Shaping a nanobody against an Escherichia coli glycosyltransferase

The target is a glycosyltransferase from Escherichia coli, possibly just one domain of it. Its site is mostly helical, with a patch of phenylalanines beside a more polar, charged stretch.

Target sequence: MINKTIIFDERPAASVASSFHVAYGIDKNFLFFFFFSITSVLLHNNDVSFVFHVFIDDIPEADIQRLSQLAKSYHTCIQIHLVNCERLK

Starting nanobody: QVQLQESGGGLVQAGGSLRLSCAASGNISSIYIMGWYRQAPGKERELVAGINDDRRAIYADSVKGRFTISRDNAKNTVYLQMNSLKPEDTAVYYCAVFATTRDDDETLYLYWGQGTQVTVSS

A model of the two together, with the target as the first chain:
Amino acid sequence: MINKTIIFDERPAASVASSFHVAYGIDKNFLFFFFFSITSVLLHNNDVSFVFHVFIDDIPEADIQRLSQLAKSYHTCIQIHLVNCERLK
Amino acid sequence: QVQLQESGGGLVQAGGSLRLSCAASGNISSIYIMGWYRQAPGKERELVAGINDDRRAIYADSVKGRFTISRDNAKNTVYLQMNSLKPEDTAVYYCAVFATTRDDDETLYLYWGQGTQVTVSS
Repeated sequence: MINKTIIFDERPAASVASSFHVAYGIDKNFLFFFFFSITSVLLHNNDVSFVFHVFIDDIPEADIQRLSQLAKSYHTCIQIHLVNCERLK
Repeated sequence: QVQLQESGGGLVQAGGSLRLSCAASGNISSIYIMGWYRQAPGKERELVAGINDDRRAIYADSVKGRFTISRDNAKNTVYLQMNSLKPEDTAVYYCAVFATTRDDDETLYLYWGQGTQVTVSS
């Protein structure tokens, strides 16, 4: 269940309709891997427009700011979906 | 804009230790994540360790308990203390840093070092 969605959309307007959507279900300990993973995807696919979806139950405010900065740097879209999950793992 | 200088690599016997350093310089406004990757011959580059600006660290399973990452924010430097080295740790080690610059502190870029060779002989 998604409680809130935060959107950082820095894509050029011409590429919005043709974007590929990629989803990540992670916790805050794996956020390091997300930064490296999407940067690698963007650098190796510089002719492709992406929307990166992050499903996460807790994210520090400082990391939200860093995701905004990353979206601006690489002209991409990052959507953070804050989920209210009851763990049954 | 941001330059990374690695040092501390070399040749060492199995069971030995090395300490890698990477100093970031240039027009830096802030440094967020600093980390180390490695690439062995014929293999893809892999994350070894990372440390954020709140000093929370992560490690690859293969190095947990043997390697320690740390950072000195006053010197913009990240360290990797590598203990109990094994021949399978042989690789080129790359420093990687997410940073903003003073020209544009709203953009966060990933910078890479040139790499430093670590060779562990049996």

Nothing here is measured: both structures and outcomes are computed by a predictive model. Residues are numbered sequentially along each chain, not by an antibody scheme.

At the start, binder Tyr32 and Ile33 in the CDR1 loop, Ile58 in CDR2 and Phe98 in CDR3 rest on the aromatic patch, while CDR3 also runs along target Gln69 to Tyr74. Each design makes substitutions in the best binder so far, called the reference.

1. Would a design with Gly50 to Tyr and Thr107 to Ala be preferred over the reference? Prediction: no, neither binds better. In CDR2, Tyr50 reaches target Phe32, Phe33 and Phe36, where glycine has no steady contact. In CDR3, Ala107 keeps target Ser73 but gives up Lys72. Gains and losses may cancel, and the starting design remains the reference.

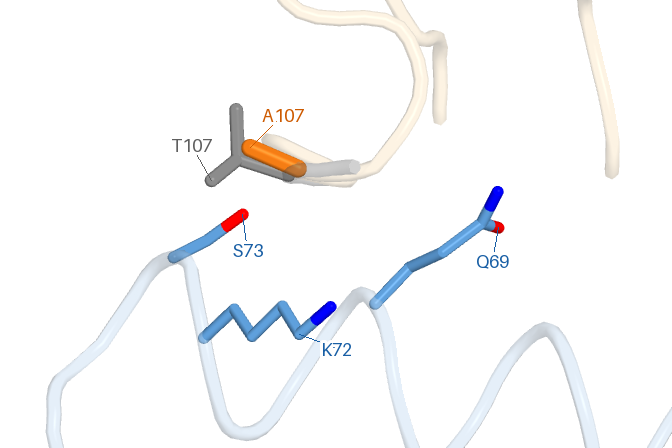
Thr107 to Ala near target Gln69, Lys72 and Ser73, with the old side chain gray, the new one orange and target residues blue. These views use one predicted model apiece and draw its polar contacts as dashes; a bond that most other predictions lack is treated as absent in the text.

2. What is the verdict on Ile58 to Lys? Prediction: beneficial. Like isoleucine, lysine lies against target Phe32 and Phe33, but it also reaches Asn29. Its long carbon stem probably suits the rings while its tip finds more polar surroundings. Binder Asn52 loses contact with target Phe32, but Lys58 is carried forward.

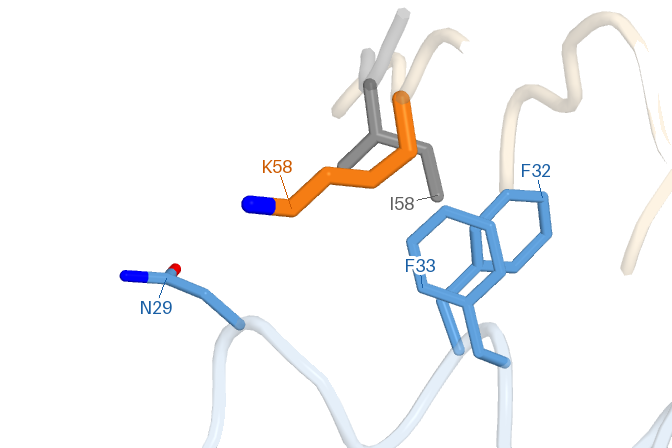
Ile58 to Lys beside target Asn29, Phe32 and Phe33.

3. Do Gly50 to Asp and Tyr109 to Phe leave binding unchanged? Prediction: yes, essentially unchanged. Asp50 meets target Phe32 more fully than glycine does, while binder Leu47 and Lys58 lose target Phe33. In CDR3, Phe109 keeps tyrosine's contacts with target Ser73 and Tyr74, suggesting that the hydroxyl matters little. Neither substitution is kept.

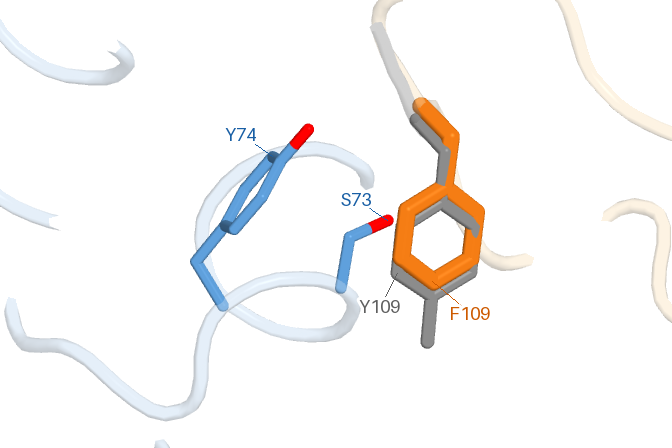
Tyr109 to Phe beside target Ser73 and Tyr74.

4. With Ile51 to Pro and Leu110 to Ser, does the binder hold more tightly or more loosely? Prediction: far more loosely. In the reference, Ile51 in CDR2 only grazes target Phe32, while Leu110 in CDR3 rests on target Thr39 and makes a backbone hydrogen bond to Tyr74. The variant cannot be placed reliably. Proline may distort the backbone, or serine may be too small and polar; the reference stands.

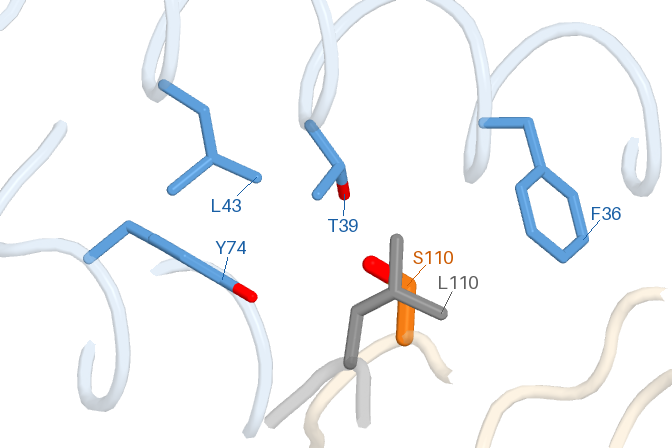
Leu110 to Ser among target Phe36, Thr39, Leu43 and Tyr74.

5. Do Ile33 to Pro and Tyr109 to Arg sacrifice binding strength? Prediction: no, strength improves greatly. Pro33 keeps target Phe32 and Phe36 but drops Phe35, and Arg109 retains little of tyrosine's contact with target Ser73 and Tyr74. Binder Tyr32 and Asn52 gain target Phe32, and binder Arg56 gains target Asn29, while binder Lys58 loses both. Compact, rigid proline may reseat the loops on the rings, though its effect cannot be separated from arginine's. Both are carried forward.

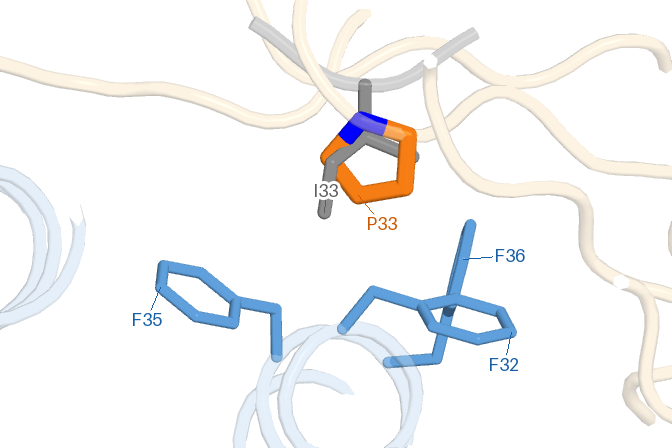
Ile33 to Pro against target Phe32, Phe35 and Phe36.

6. If we make Tyr32 to Asp and Phe98 to Arg, is the binder stronger or weaker? Prediction: much weaker. In the reference, Tyr32 lies against target Phe32, Phe35 and Arg66 and hydrogen-bonds to Asp63, while Phe98 meets target Phe35, Phe36 and Leu70. No dependable arrangement emerges for the variant, plausibly because charges now face a greasy surface. Both rings stay.

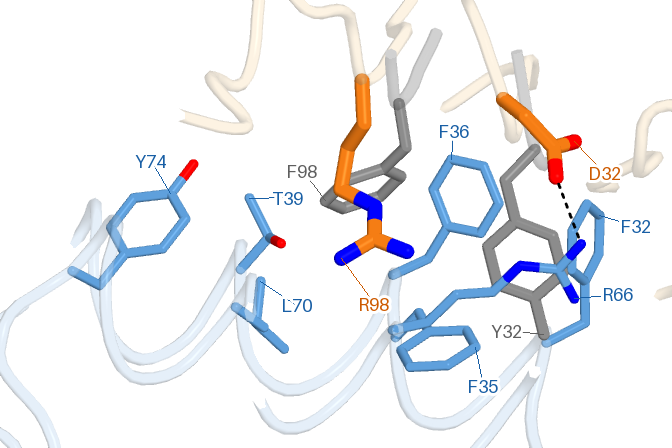
Tyr32 to Asp and Phe98 to Arg, with target residues including Phe32, Phe35, Phe36, Arg66 and Leu70.

7. Would Arg56 to Gly with Asp105 to Asn be preferred for engaging the target? Prediction: no, the reference binds better and is retained. In CDR2, Gly56 gives up arginine's contacts with target Asn29 and Phe30. In CDR3, Asn105 preserves the backbone hydrogen bond to target Gln69, so position 56 is the likelier cause, although it is not tested alone.

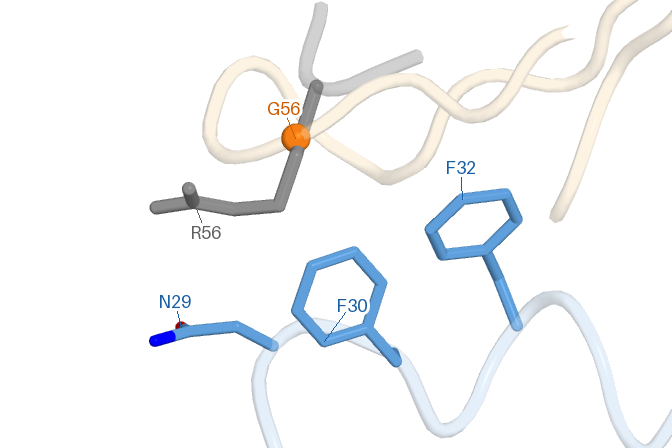
Arg56 to Gly near target Asn29, Phe30 and Phe32.

8. How should we judge Tyr32 to Leu with Arg109 to Gly? Prediction: strongly detrimental. Leu32 keeps only target Arg66, losing Phe32, Phe35 and the bond to Asp63. Gly109 gives up a marginal contact, but its neighbours Leu108 and Leu110 lose backbone bonds to target Gln69 and Tyr74. Lost ring packing and a floppier CDR3 could both contribute, and neither substitution is kept.

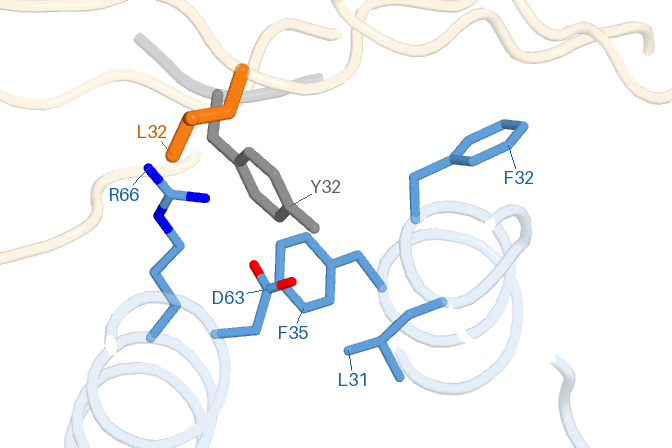
Tyr32 to Leu among target Leu31, Phe32, Phe35, Asp63 and Arg66.

9. Is binding unchanged by Arg56 to Asn and Lys58 to Ile? Prediction: no, binding goes up. Asn56 trades arginine's packing for a hydrogen bond to the backbone of target Asn29, and binder Asn52 gains one too. The restored Ile58 covers target Phe30, Phe32 and Phe33, where lysine now reaches only Phe33. Amides facing backbone and hydrocarbon facing rings seem a good match, and both substitutions are carried forward.

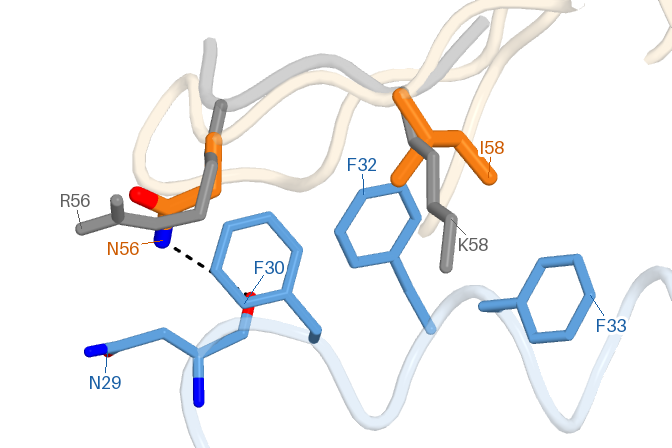
Arg56 to Asn and Lys58 to Ile beside target Asn29, Phe30, Phe32 and Phe33.

10. Can you tell me whether Gly50 to Thr with Asn52 to Ser binds more tightly or more loosely? Prediction: more loosely. Thr50 presses on target Phe32 and Phe36, which glycine only brushes, while binder Leu47 loses target Phe36. Ser52 keeps target Phe32 but lacks the bond to Asn29, perhaps being too short. The reference stands.

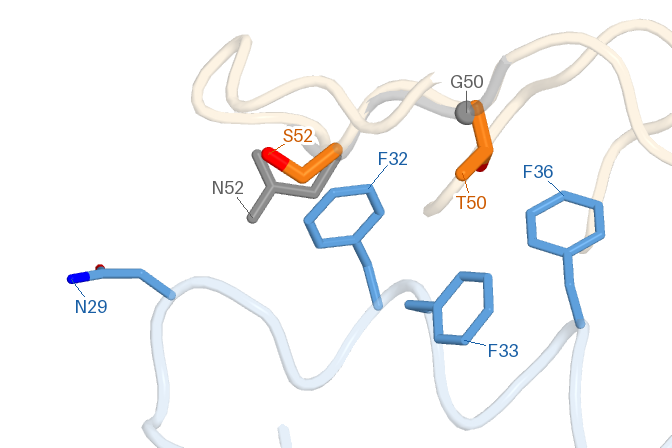
Gly50 to Thr and Asn52 to Ser near target Asn29, Phe32, Phe33 and Phe36.

11. Do Glu106 to Tyr and Leu108 to Gln cost binding strength? Prediction: yes, a great deal. Tyr106 cannot make glutamate's salt bridge to target Lys72. Gln108 keeps its backbone bonds to target Gln69 and Ser73, but loses Arg66 and sets a polar amide against Phe35. That mismatch may be costly, though the two CDR3 substitutions are not separated. Both are dropped.

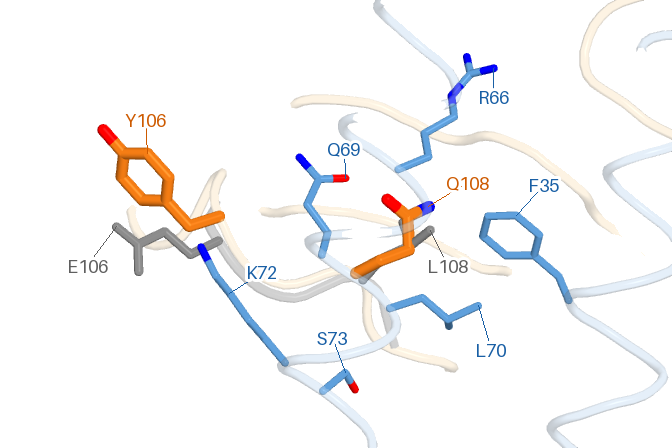
Glu106 to Tyr and Leu108 to Gln, with target residues including Phe35, Arg66, Gln69 and Lys72.

12. Given Gly35 to His and Thr100 to Asp, would you call the binder stronger or weaker? Prediction: much weaker. His35 in CDR1 adds packing against target Phe32 and Phe36, and Asp100 in CDR3 adds a hydrogen bond to target Gln69. However, binder Pro33 loses target Phe36, and the bonds to target Asp63 from Tyr32 and to target Asn29 from Asn52 disappear. The added bulk may displace better contacts; the reference stays.

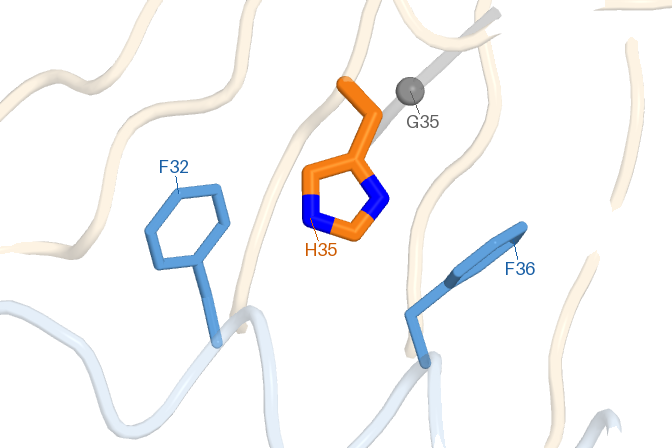
Gly35 to His against target Phe32 and Phe36.

13. Would Pro33 to Lys with Phe98 to Tyr be preferred over the reference? Prediction: no, the reference binds far better. Pro33 touches target Phe32 and Phe36, and Phe98 touches target Phe35, Phe36 and Leu70, but the variant's placement is too uncertain to assign contacts. A charge or a hydroxyl may be hard to bury here. Neither is adopted.

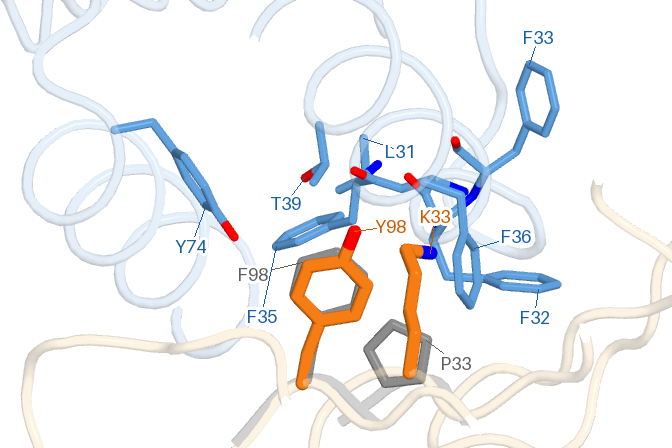
Pro33 to Lys and Phe98 to Tyr, laid onto the earlier design's pose, with target residues including Phe32, Phe35 and Phe36.

14. And the verdict on Asp53 to Asn with Glu106 to Asn? Prediction: neutral. Position 53 in CDR2 loses its salt bridge to target Arg66, and position 106 loses its bridge to target Lys72. Binder framework residue Glu44 gains a hydrogen bond to target His44. The bridges may be worth little, as is common near water, or the new bond may compensate. The reference is unchanged.

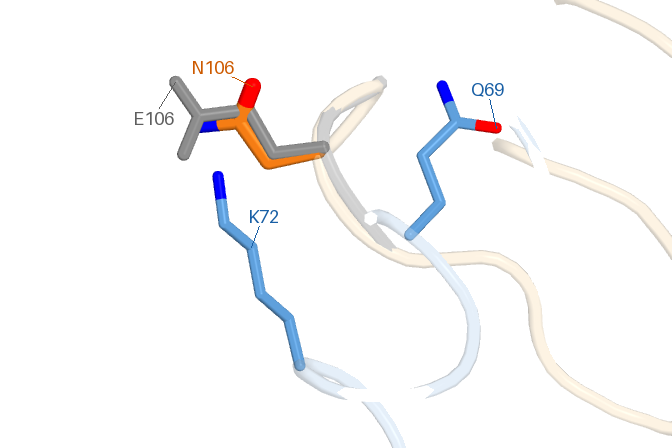
Glu106 to Asn near target Gln69 and Lys72.

15. Do Pro33 to Gln and Asn56 to Tyr leave binding as it is? Prediction: no, binding falls sharply. Gln33 exchanges target Phe36 for Phe35, and Tyr56 touches target Asn29 without bonding to its backbone. Binder Tyr32 also loses target Phe32, Phe35 and Asp63, suggesting that CDR1 sits less well. Both substitutions are discarded.

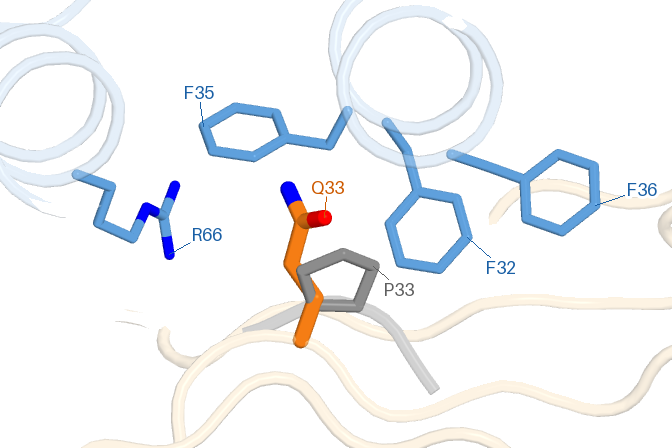
Pro33 to Gln among target Phe32, Phe35, Phe36 and Arg66.

16. Does Gly50 to Tyr alone make binding tighter or looser? Prediction: far looser. Where glycine skims target Phe32 and Phe36, tyrosine settles on Phe32 only, and binder Leu47 and Ile58 lose target Phe36 and Phe33 respectively. The ring probably crowds its neighbours. Its tolerance in design 1 suggests that the available room depends on the surrounding sequence. Gly50 stays.

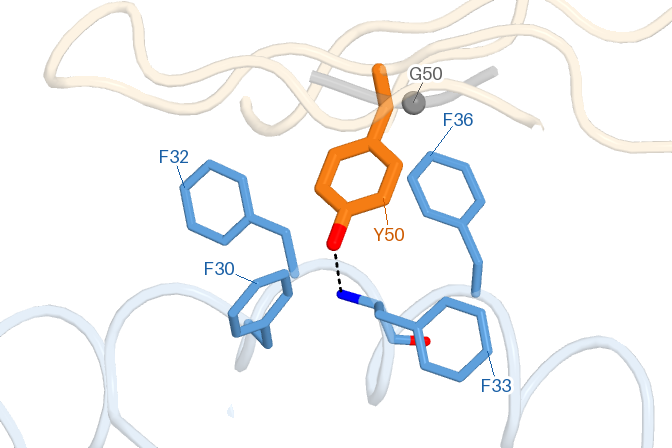
Gly50 to Tyr among target Phe30, Phe32, Phe33 and Phe36.

17. Is strength sacrificed by Thr107 to Phe and Leu110 to Val? Prediction: no, strength improves. Phe107 keeps target Lys72 and Ser73, perhaps covering them more broadly, while Val110 withdraws from target Thr39 and loses the backbone bond to Tyr74. Binder Pro33 gains target Phe35; in the framework, Tyr37 bonds to the backbone of target Phe36 and Glu44 meets target His44. These gains may outweigh the losses, which include Tyr32's bond to target Asp63. Both substitutions are kept.

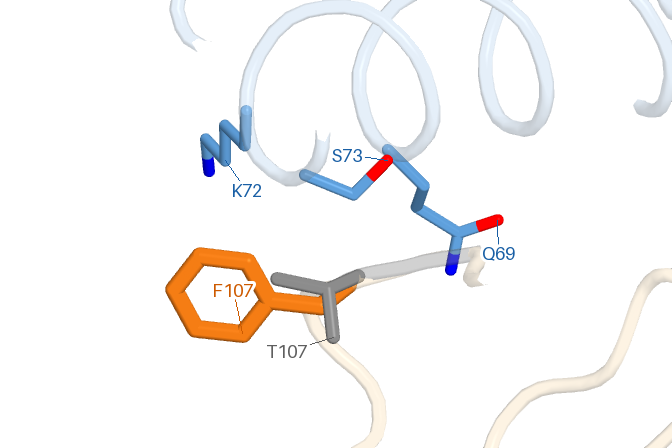
Thr107 to Phe beside target Gln69, Lys72 and Ser73.

Design 17 is the best overall, with a confidently modelled interface and predicted binding far better than at the start. It carries Ile33 to Pro, Arg56 to Asn, Thr107 to Phe, Tyr109 to Arg and Leu110 to Val.

Final sequence: QVQLQESGGGLVQAGGSLRLSCAASGNISSIYPMGWYRQAPGKERELVAGINDDRNAIYADSVKGRFTISRDNAKNTVYLQMNSLKPEDTAVYYCAVFATTRDDDEFLRVYWGQGTQVTVSS

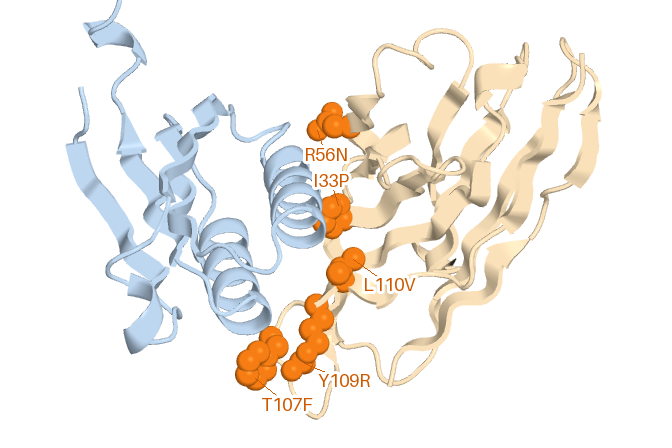
The whole final complex, with the target pale blue, the binder pale orange and side chains that differ from the start as orange spheres.

What does this target want? The predictions favor a close, largely nonpolar cover for its phenylalanines: on the binder, aromatic Tyr32 and Phe98, compact Pro33, and aliphatic Ile58 and Leu108. At one edge they favor short amides, Asn52 and Asn56, bonded to the backbone of target Asn29. At the other, CDR3 holds target Gln69 and Ser73 through its backbone, with Phe107 and Val110 favored as a pair. The salt bridges from binder positions 53 and 106 appear dispensable, as does a ring at 109.

The predictions argue against charged or more polar replacements at binder positions 32, 33, 98 and 108, and against added bulk at Gly35 or Gly50 once the neighbouring loops fit closely. Most of these preferences are inferred from paired substitutions, so each is best judged together with what happens to the contacts around it.